# Design review: a minibinder against shikimate kinase

The target was a Lachnospiraceae shikimate kinase, an enzyme that uses ATP to phosphorylate shikimate.

Target sequence: MSKGCITLIGMPASGKSTVGVVLAKKTGRRFLDGDLIIQEQTGKLLKELIAEHGDDGFRALENEIHAGLQAEYAVIAPGGSVVYGEDAMAHLRALGTVIYLKLPYPAIRRRLGNLEARGVSIKKGQSLKQLYDERVKLYEKYADITIDETGLGTRKVVEAIVEALGEGGGRNGQDRLEARKHALSGSGSHGKLQGQRRKSEHHHRGMGRNRVL

Starting binder, 68 residues: SMDEELARLLEAFSAAIDAGDKAEALRVFRQMQALMDLTVNEASAIIREHDSSPGGQDFDWDVRKAAQ

In silico complex, binder last:
Amino acid sequence: MSKGCITLIGMPASGKSTVGVVLAKKTGRRFLDGDLIIQEQTGKLLKELIAEHGDDGFRALENEIHAGLQAEYAVIAPGGSVVYGEDAMAHLRALGTVIYLKLPYPAIRRRLGNLEARGVSIKKGQSLKQLYDERVKLYEKYADITIDETGLGTRKVVEAIVEALGEGGGRNGQDRLEARKHALSGSGSHGKLQGQRRKSEHHHRGMGRNRVL
Amino acid sequence: SMDEELARLLEAFSAAIDAGDKAEALRVFRQMQALMDLTVNEASAIIREHDSSPGGQDFDWDVRKAAQ
Repeated sequence: MSKGCITLIGMPASGKSTVGVVLAKKTGRRFLDGDLIIQEQTGKLLKELIAEHGDDGFRALENEIHAGLQAEYAVIAPGGSVVYGEDAMAHLRALGTVIYLKLPYPAIRRRLGNLEARGVSIKKGQSLKQLYDERVKLYEKYADITIDETGLGTRKVVEAIVEALGEGGGRNGQDRLEARKHALSGSGSHGKLQGQRRKSEHHHRGMGRNRVL
Repeated sequence: SMDEELARLLEAFSAAIDAGDKAEALRVFRQMQALMDLTVNEASAIIREHDSSPGGQDFDWDVRKAAQ
């Protein structure tokens, strides 16, 4: 049970929360939204925290809260910037499997297109594209499994996650995953699962958030 | 099936949010909540993900207040 959590990481609009809630219900896990945890612990909205403390202060707070998160058998959906927090990511990986919900940049840009329609798009692609390229490296660095969401709705993404973890609709699937996990812990290897695993190294890039108490 | 009903409700919810139709969004959301037995926090997470505009946090607050 020490690794019974599932953490979903990915860009804004990648569906972490919707996929996460459906996955939690399907697997009998509770669901934890990192942004809501921050708001509940501080009593403030994220936009208020960012305005009050800056991006660096928010990142420090996000890192601290996730690094101290106590959870068992949960699906955890942190905000997209959590991957800048080394302590947070180390703790989340200790809690369980980290899954990157991957969409190509054009899909992310399209899902965020409402901001473009409101005139935010003037330097669009330059700043958003740079953010995407930077964060993809971090997501791939920390992910144990990568799920390509291209062309998939929420249901199919959840099914892909369940299959990659061996928690499918049959007891046989779960039993095989548990046996495989025990064997792998003896040999200590990644990349043996059929899921979308990755082996990537990465740069740490800041979003400029600060913690304030 | 339940999976197909959920997919339909998620599409309808997203459409209502995009249209700024909070009443319809809440109506669809209550069907999703019943189908999945959502907690307030789960509901909030889905809503906030589908609505990144400034009004989305207001709608999230409306849902949280209604759950009292």

The site included the target's loop and helix from Gly15 to Lys25, a strand bearing Phe31 and Asp33, and patches at Leu36 and Thr154–Arg155. The starting binder met it mainly through its third helix, with its first helix reaching target Val22, Thr154 and Arg155. Every structure and binding outcome here was computed, not measured.

## 1. I46N and E49R

The complex with the binder bearing I46N and E49R was predicted to be far looser than with the starting design. Binder Ile46 had rested on target Val21, while binder Glu49 hydrogen-bonded to the target backbone from Lys16 to Thr18. The variant could not be placed reliably. Backbone amides suit a carboxylate much better than an arginine, and asparagine is a poor partner for valine, so either substitution could have been responsible. The starting design remained the running best.

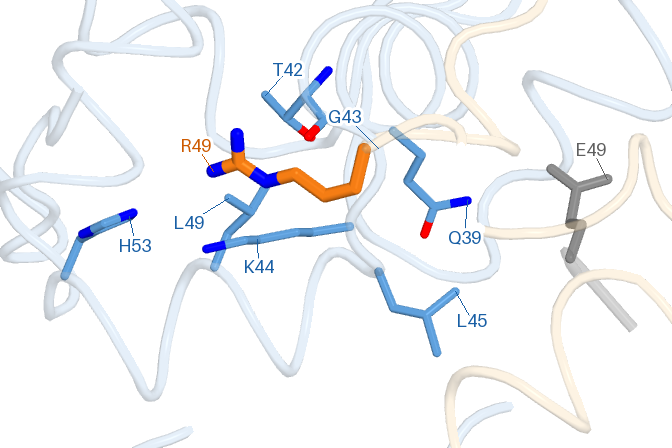
E49R laid onto the earlier pose, with the old side chain in gray, the new one in orange and target residues, including Gln39, Lys44 and Leu45, in blue. Throughout, dashed lines are the polar contacts of just the one model drawn; a bond that most other predictions lack is treated as absent in the text.

## 2. E42R and I46F

Following E42R and I46F, the binder was expected to bind much more weakly. Its Glu42 had lain against target Val21 and Phe31 and formed a salt bridge with Lys25. No dependable pose emerged for the variant. Arginine may have repelled that lysine, and phenylalanine may have been too bulky where binder Ile46 met target Val21. Both were dropped.

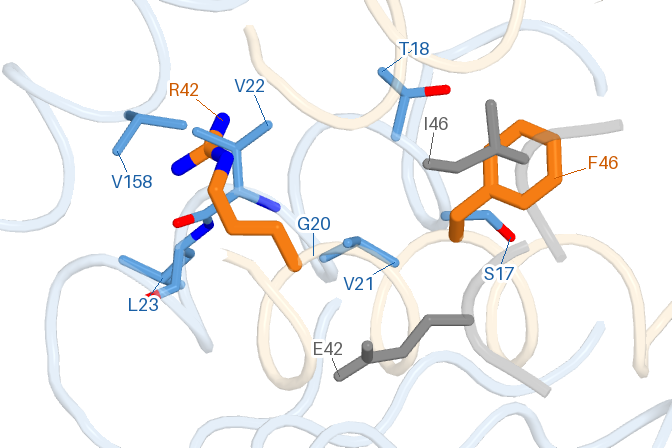
E42R and I46F laid onto the earlier pose, near target Thr18, Val21 and Val22.

## 3. R48E

Carrying R48E, the binder was predicted to bind far worse than the running best. Binder Arg48 had formed a salt bridge with target Asp33, and reversing its charge left no convincing pose. Repulsion between two carboxylates was a plausible cause, and the substitution was discarded.

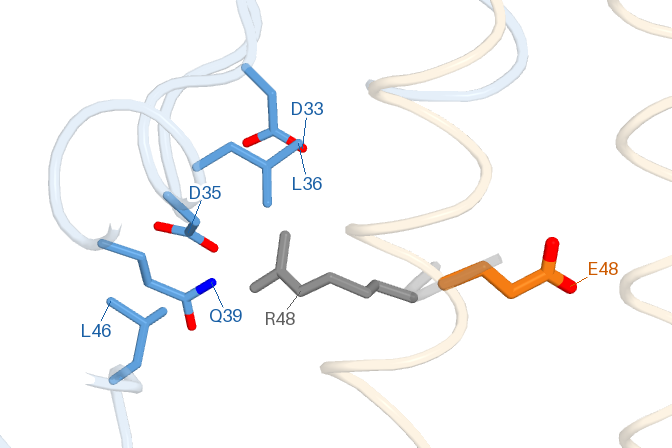
R48E laid onto the earlier pose, near target Asp33, Asp35 and Leu36.

## 4. D62E

In predicted binding, the D62E variant was improved. Neither aspartate nor glutamate at this position in the binder's fourth helix touched the target consistently. The pose shifted, however, and binder Asp3 gained a hydrogen bond to the backbone of target Thr154. The contacts did not reveal how a longer side chain produced this. The variant became the running best.

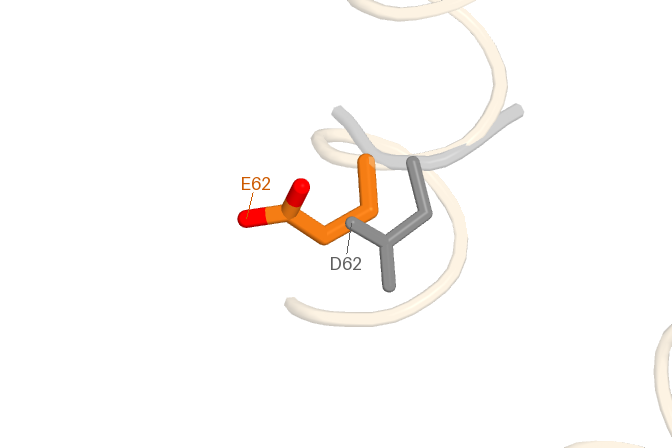
D62E, with the old binder laid onto the new pose and no target residue close enough to draw.

## 5. D60E

With D60E, the modelled complex was looser than with the running best. This fourth-helix position also lacked a lasting target contact before and after. As the pose moved, binder Asp3 exchanged its hydrogen bond to target Thr154 for a salt bridge with target Lys26, and binder Leu10 settled against Thr154. The exchange may have been unfavorable, though its link to the substitution was indirect. D60E was not kept.

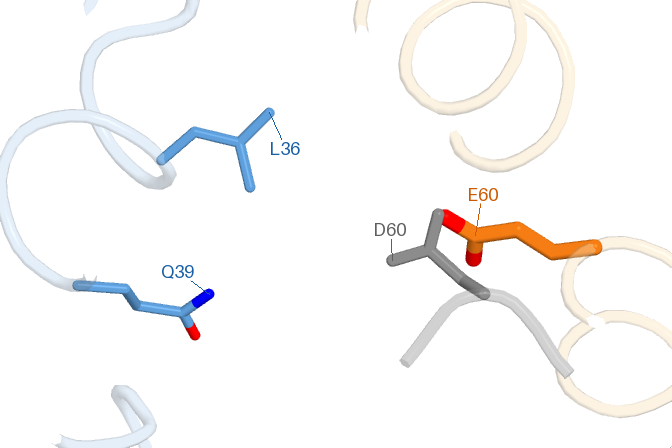
D60E with target Leu36 and Gln39.

## 6. E11H and R48L

Following E11H and R48L, the binder was predicted to bind more strongly. Position 11, in its first helix, made no stable contact in either form. Binder Leu48 gave up the salt bridge to target Asp33 and only brushed Leu36, Gln39 and Arg211.

In the shifted pose, binder Met2 packed against target Thr154, binder Asp3 gained another hydrogen bond to that threonine, and binder Leu6 met target Thr18. Binder Glu49 lost its hydrogen bonds to Thr18. The salt bridge thus appeared dispensable, perhaps offset by a better-seated first helix, but neither substitution could be credited alone. Both were carried forward with D62E.

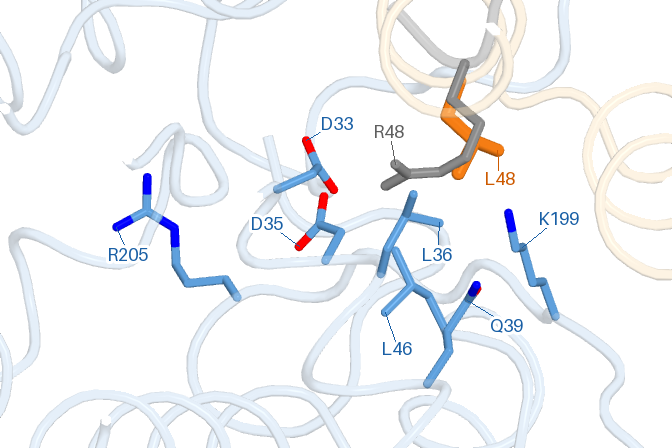
R48L with target residues including Asp33, Leu36 and Gln39.

## 7. D51N and S52G

Carrying D51N and S52G, the binder was expected to bind worse than the running best. In the loop after its third helix, Asp51 had formed a salt bridge with target Arg118, and Ser52 had hydrogen-bonded to target Arg211. Neither replacement held a contact. Binder Ser14 and Asp18 also let go of Arg118, and binder Glu42 left target Phe31. Losing a charge and a hydroxyl beside two arginines probably outweighed new packing on target Asp35 and Lys16. Neither substitution was kept.

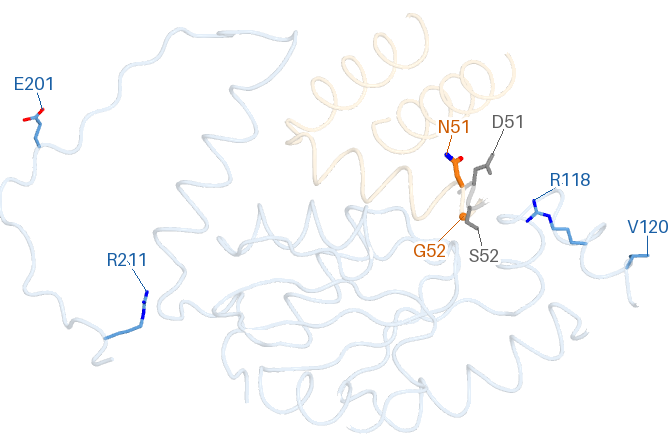
D51N and S52G with target Arg118, Val120, Glu201 and Arg211.

## 8. E42M and S53W

In computed binding, the variant with E42M and S53W was severely impaired. Methionine could not reproduce the salt bridge from binder Glu42 to target Lys25. In the binder's loop, Ser53 had sat against target Arg118, their backbones hydrogen-bonded, an approach perhaps too close for tryptophan. With no reliable pose and two simultaneous changes, the cause stayed open. The pair was discarded.

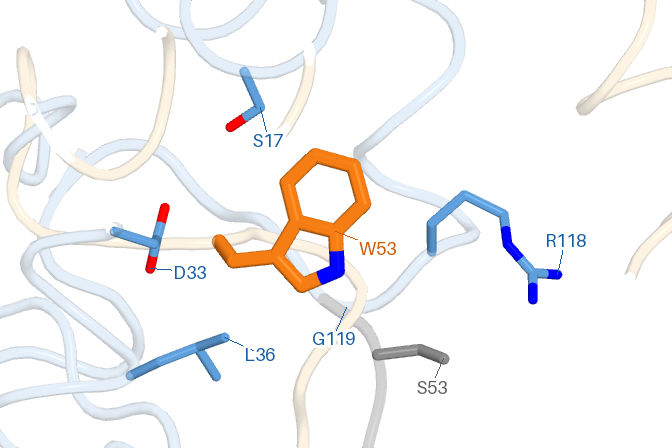
S53W laid onto the earlier pose, near target Ser17, Arg118 and Gly119.

## 9. L6A and Q57S

The complex with the binder bearing L6A and Q57S was predicted to be much looser than with the running best. Binder Leu6 had touched target Thr18, while Gln57, in the binder's fourth helix, lay along target Lys47 and hydrogen-bonded to its backbone. The shorter replacements may have failed to reach these partners, although the variant's placement was too uncertain to tell. Both were dropped.

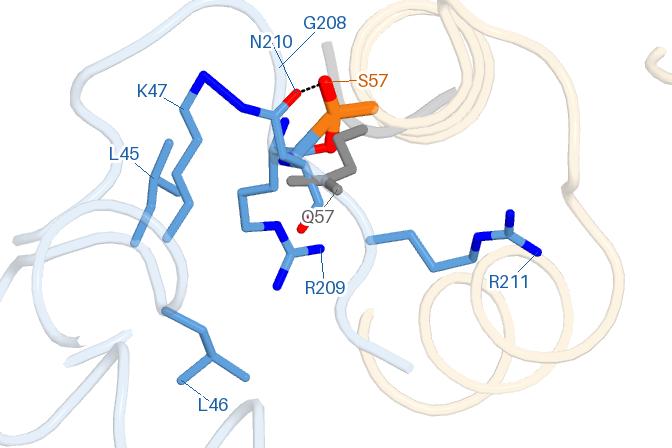
Q57S with target residues including Leu46, Lys47 and Asn210.

## 10. D37Y and L38W

Following D37Y and L38W, modelled binding was far weaker. In the loop before the binder's third helix, Asp37 had hydrogen-bonded through its backbone to target Lys25, and Leu38 had grazed target Val21 and Lys25. No trustworthy pose was found. A backbone bond needs no particular side chain, so the aromatic rings may instead have crowded or reshaped the loop. The running best stood.

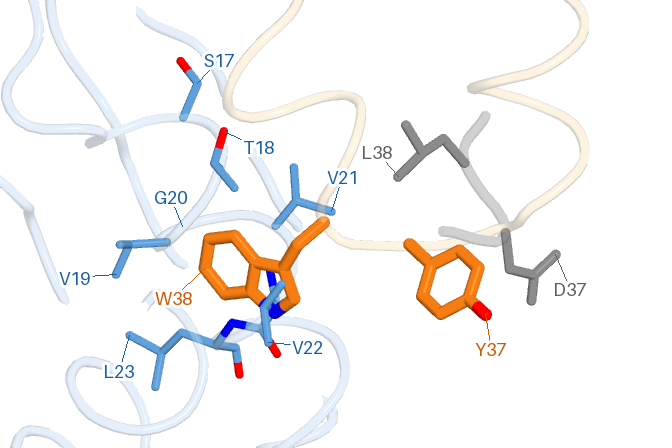
D37Y and L38W laid onto the earlier pose, near target Thr18, Val21 and Val22.

## 11. D3S and Q57W

Carrying D3S and Q57W, the binder was predicted to bind far worse than the running best. Binder Asp3 had hydrogen-bonded to both the backbone and side chain of target Thr154, whereas serine held no contact. Binder Trp57 lost the glutamine's hold on target Lys47 and merely skimmed Asn210. The pose moved, and binder Met2, Leu6 and Ser14 also lost contacts. Removing polar anchors from two helices at once likely explained the decline, and neither substitution was retained.

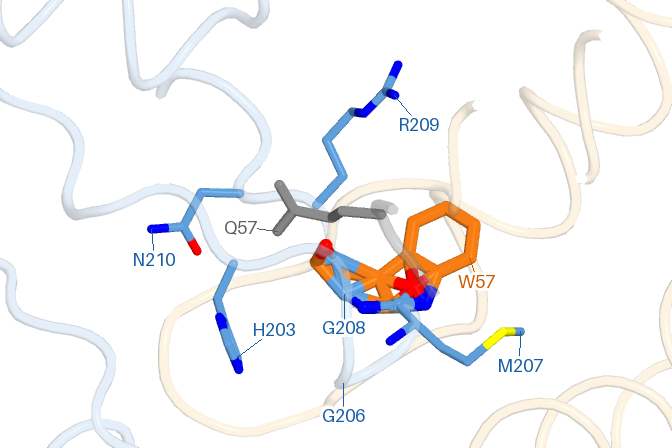
Q57W, with the old binder laid onto the new pose, near target Met207, Arg209 and Asn210.

## 12. M2Y

Predicted binding of the M2Y variant was impaired. At the start of the binder's first helix, Met2 had packed against target Thr154, while tyrosine made only glancing contact with Val22, Thr154 and Arg155. A rigid ring probably fitted there less well than a flexible chain. New hydrogen bonds from binder Ser52 to the target backbone at Arg118 and Gly119 apparently did not compensate, and methionine stayed.

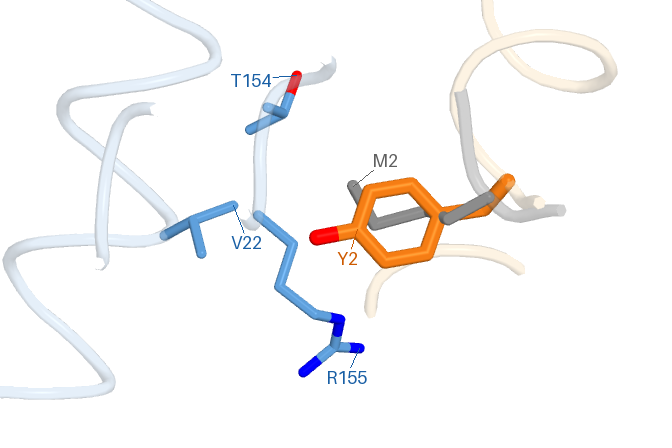
M2Y with target Val22, Thr154 and Arg155.

## 13. I17W and E42L

With I17W and E42L, the complex was expected to be far looser than with the running best. Ile17, in the binder's first helix, had only just reached target Arg118, and tryptophan added considerable bulk. Leucine at binder position 42 could in principle pack against target Val21 and Phe31, but offered no charge for Lys25. Either change might explain why no credible pose appeared. Both were discarded.

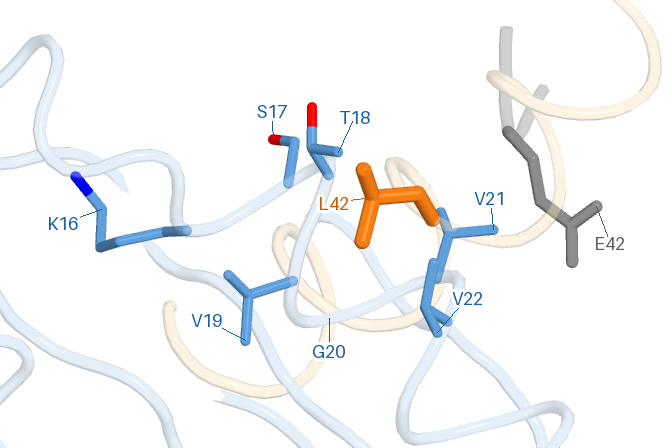
E42L laid onto the earlier pose, near target Lys16, Thr18 and Val21.

## 14. L48F and R64A

Following L48F and R64A, the binder was predicted to bind much more weakly. Binder Phe48 packed against target Asp35 and Leu46, but alanine in the fourth helix lost the contact that binder Arg64 had made with target Leu36. In the altered pose, binder Ser14 and Asp18 lost their bonds to target Arg118, and binder Glu42 came off target Phe31. Local packing may have come at the expense of the wider fit. The pair was dropped.

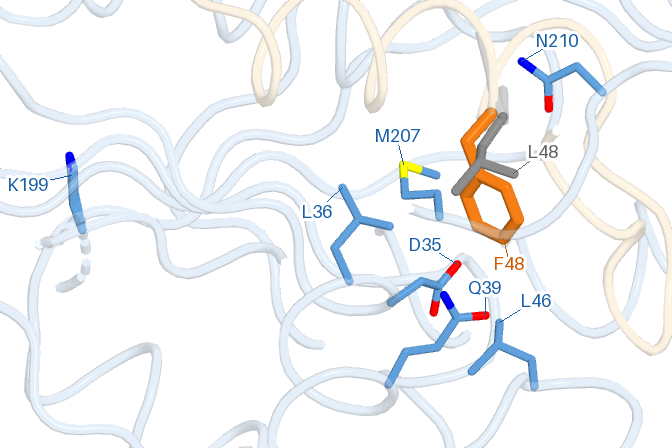
L48F with target residues including Asp35, Leu36 and Leu46.

## 15. S44N and G56V

Carrying S44N and G56V, the binder was predicted to bind better than the running best. In its third helix, Asn44 rested against target Leu36, which serine had scarcely reached. Binder position 56 made no persistent contact either way, though valine may have stiffened the fourth helix.

The pose shifted, adding hydrogen bonds from the binder's Leu48 backbone to target Arg211 and from binder Gln57 to the target's Leu46 backbone. Binder Pro54 also met target Lys47, while binder Leu6 and Ser14 left target Thr18 and Arg118, respectively. The two substitutions' contributions could not be separated, and both were kept.

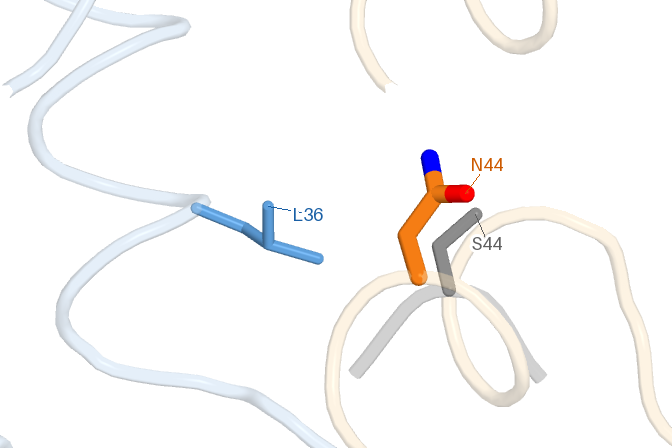
S44N with target Leu36.

## The best design and what the target favors

The overall best design combined E11H, S44N, R48L, G56V and D62E. It was predicted to bind far better than the start, with a confidently modelled interface.

Final sequence: SMDEELARLLHAFSAAIDAGDKAEALRVFRQMQALMDLTVNEANAIILEHDSSPGVQDFDWEVRKAAQ

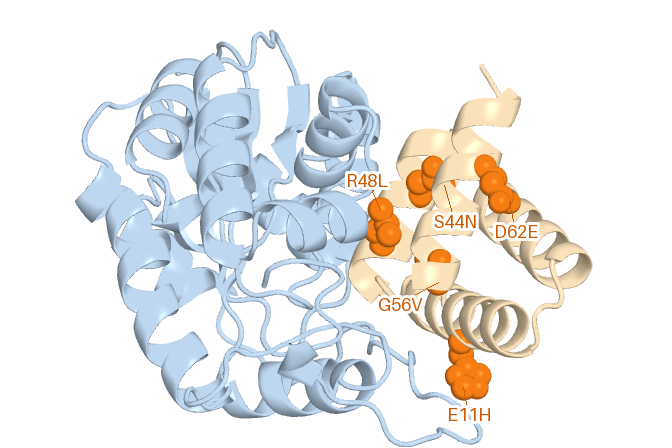
The whole final complex, with the target in pale blue, the binder in pale orange and side chains that differ from the start as orange spheres.

The predictions favored a binder whose third helix offered Glu42 to target Lys25, Glu49 to the target backbone at Lys16 and Ser17, and compact hydrophobic residues, Ala45 and Ile46, to target Phe31 and Val21. Every variant replacing binder Glu42, Ile46 or Glu49 fared far worse, although each carried two substitutions. Binder position 44 accommodated asparagine against target Leu36, and position 48 accepted leucine but not glutamate near target Asp33.

Around this core, the favored binder placed Asp18 and Asp51 against target Arg118, with small serines at loop positions 52 and 53. Its flexible Met2 and hydrogen-bonding Asp3 held target Thr154, and its Gln57 engaged target Lys47. Binder Asp58, Trp61 and Lys65 added contacts that were never varied.

The predictions argued against removing the interface acids, shortening binder Leu6 and Gln57 together, or adding aromatic bulk: every variant introducing phenylalanine, tyrosine or tryptophan lost ground, though only M2Y isolated the effect. Positions outside the interface deserved individual testing, since the same aspartate-to-glutamate substitution improved predicted binding at binder position 62 and weakened it at 60.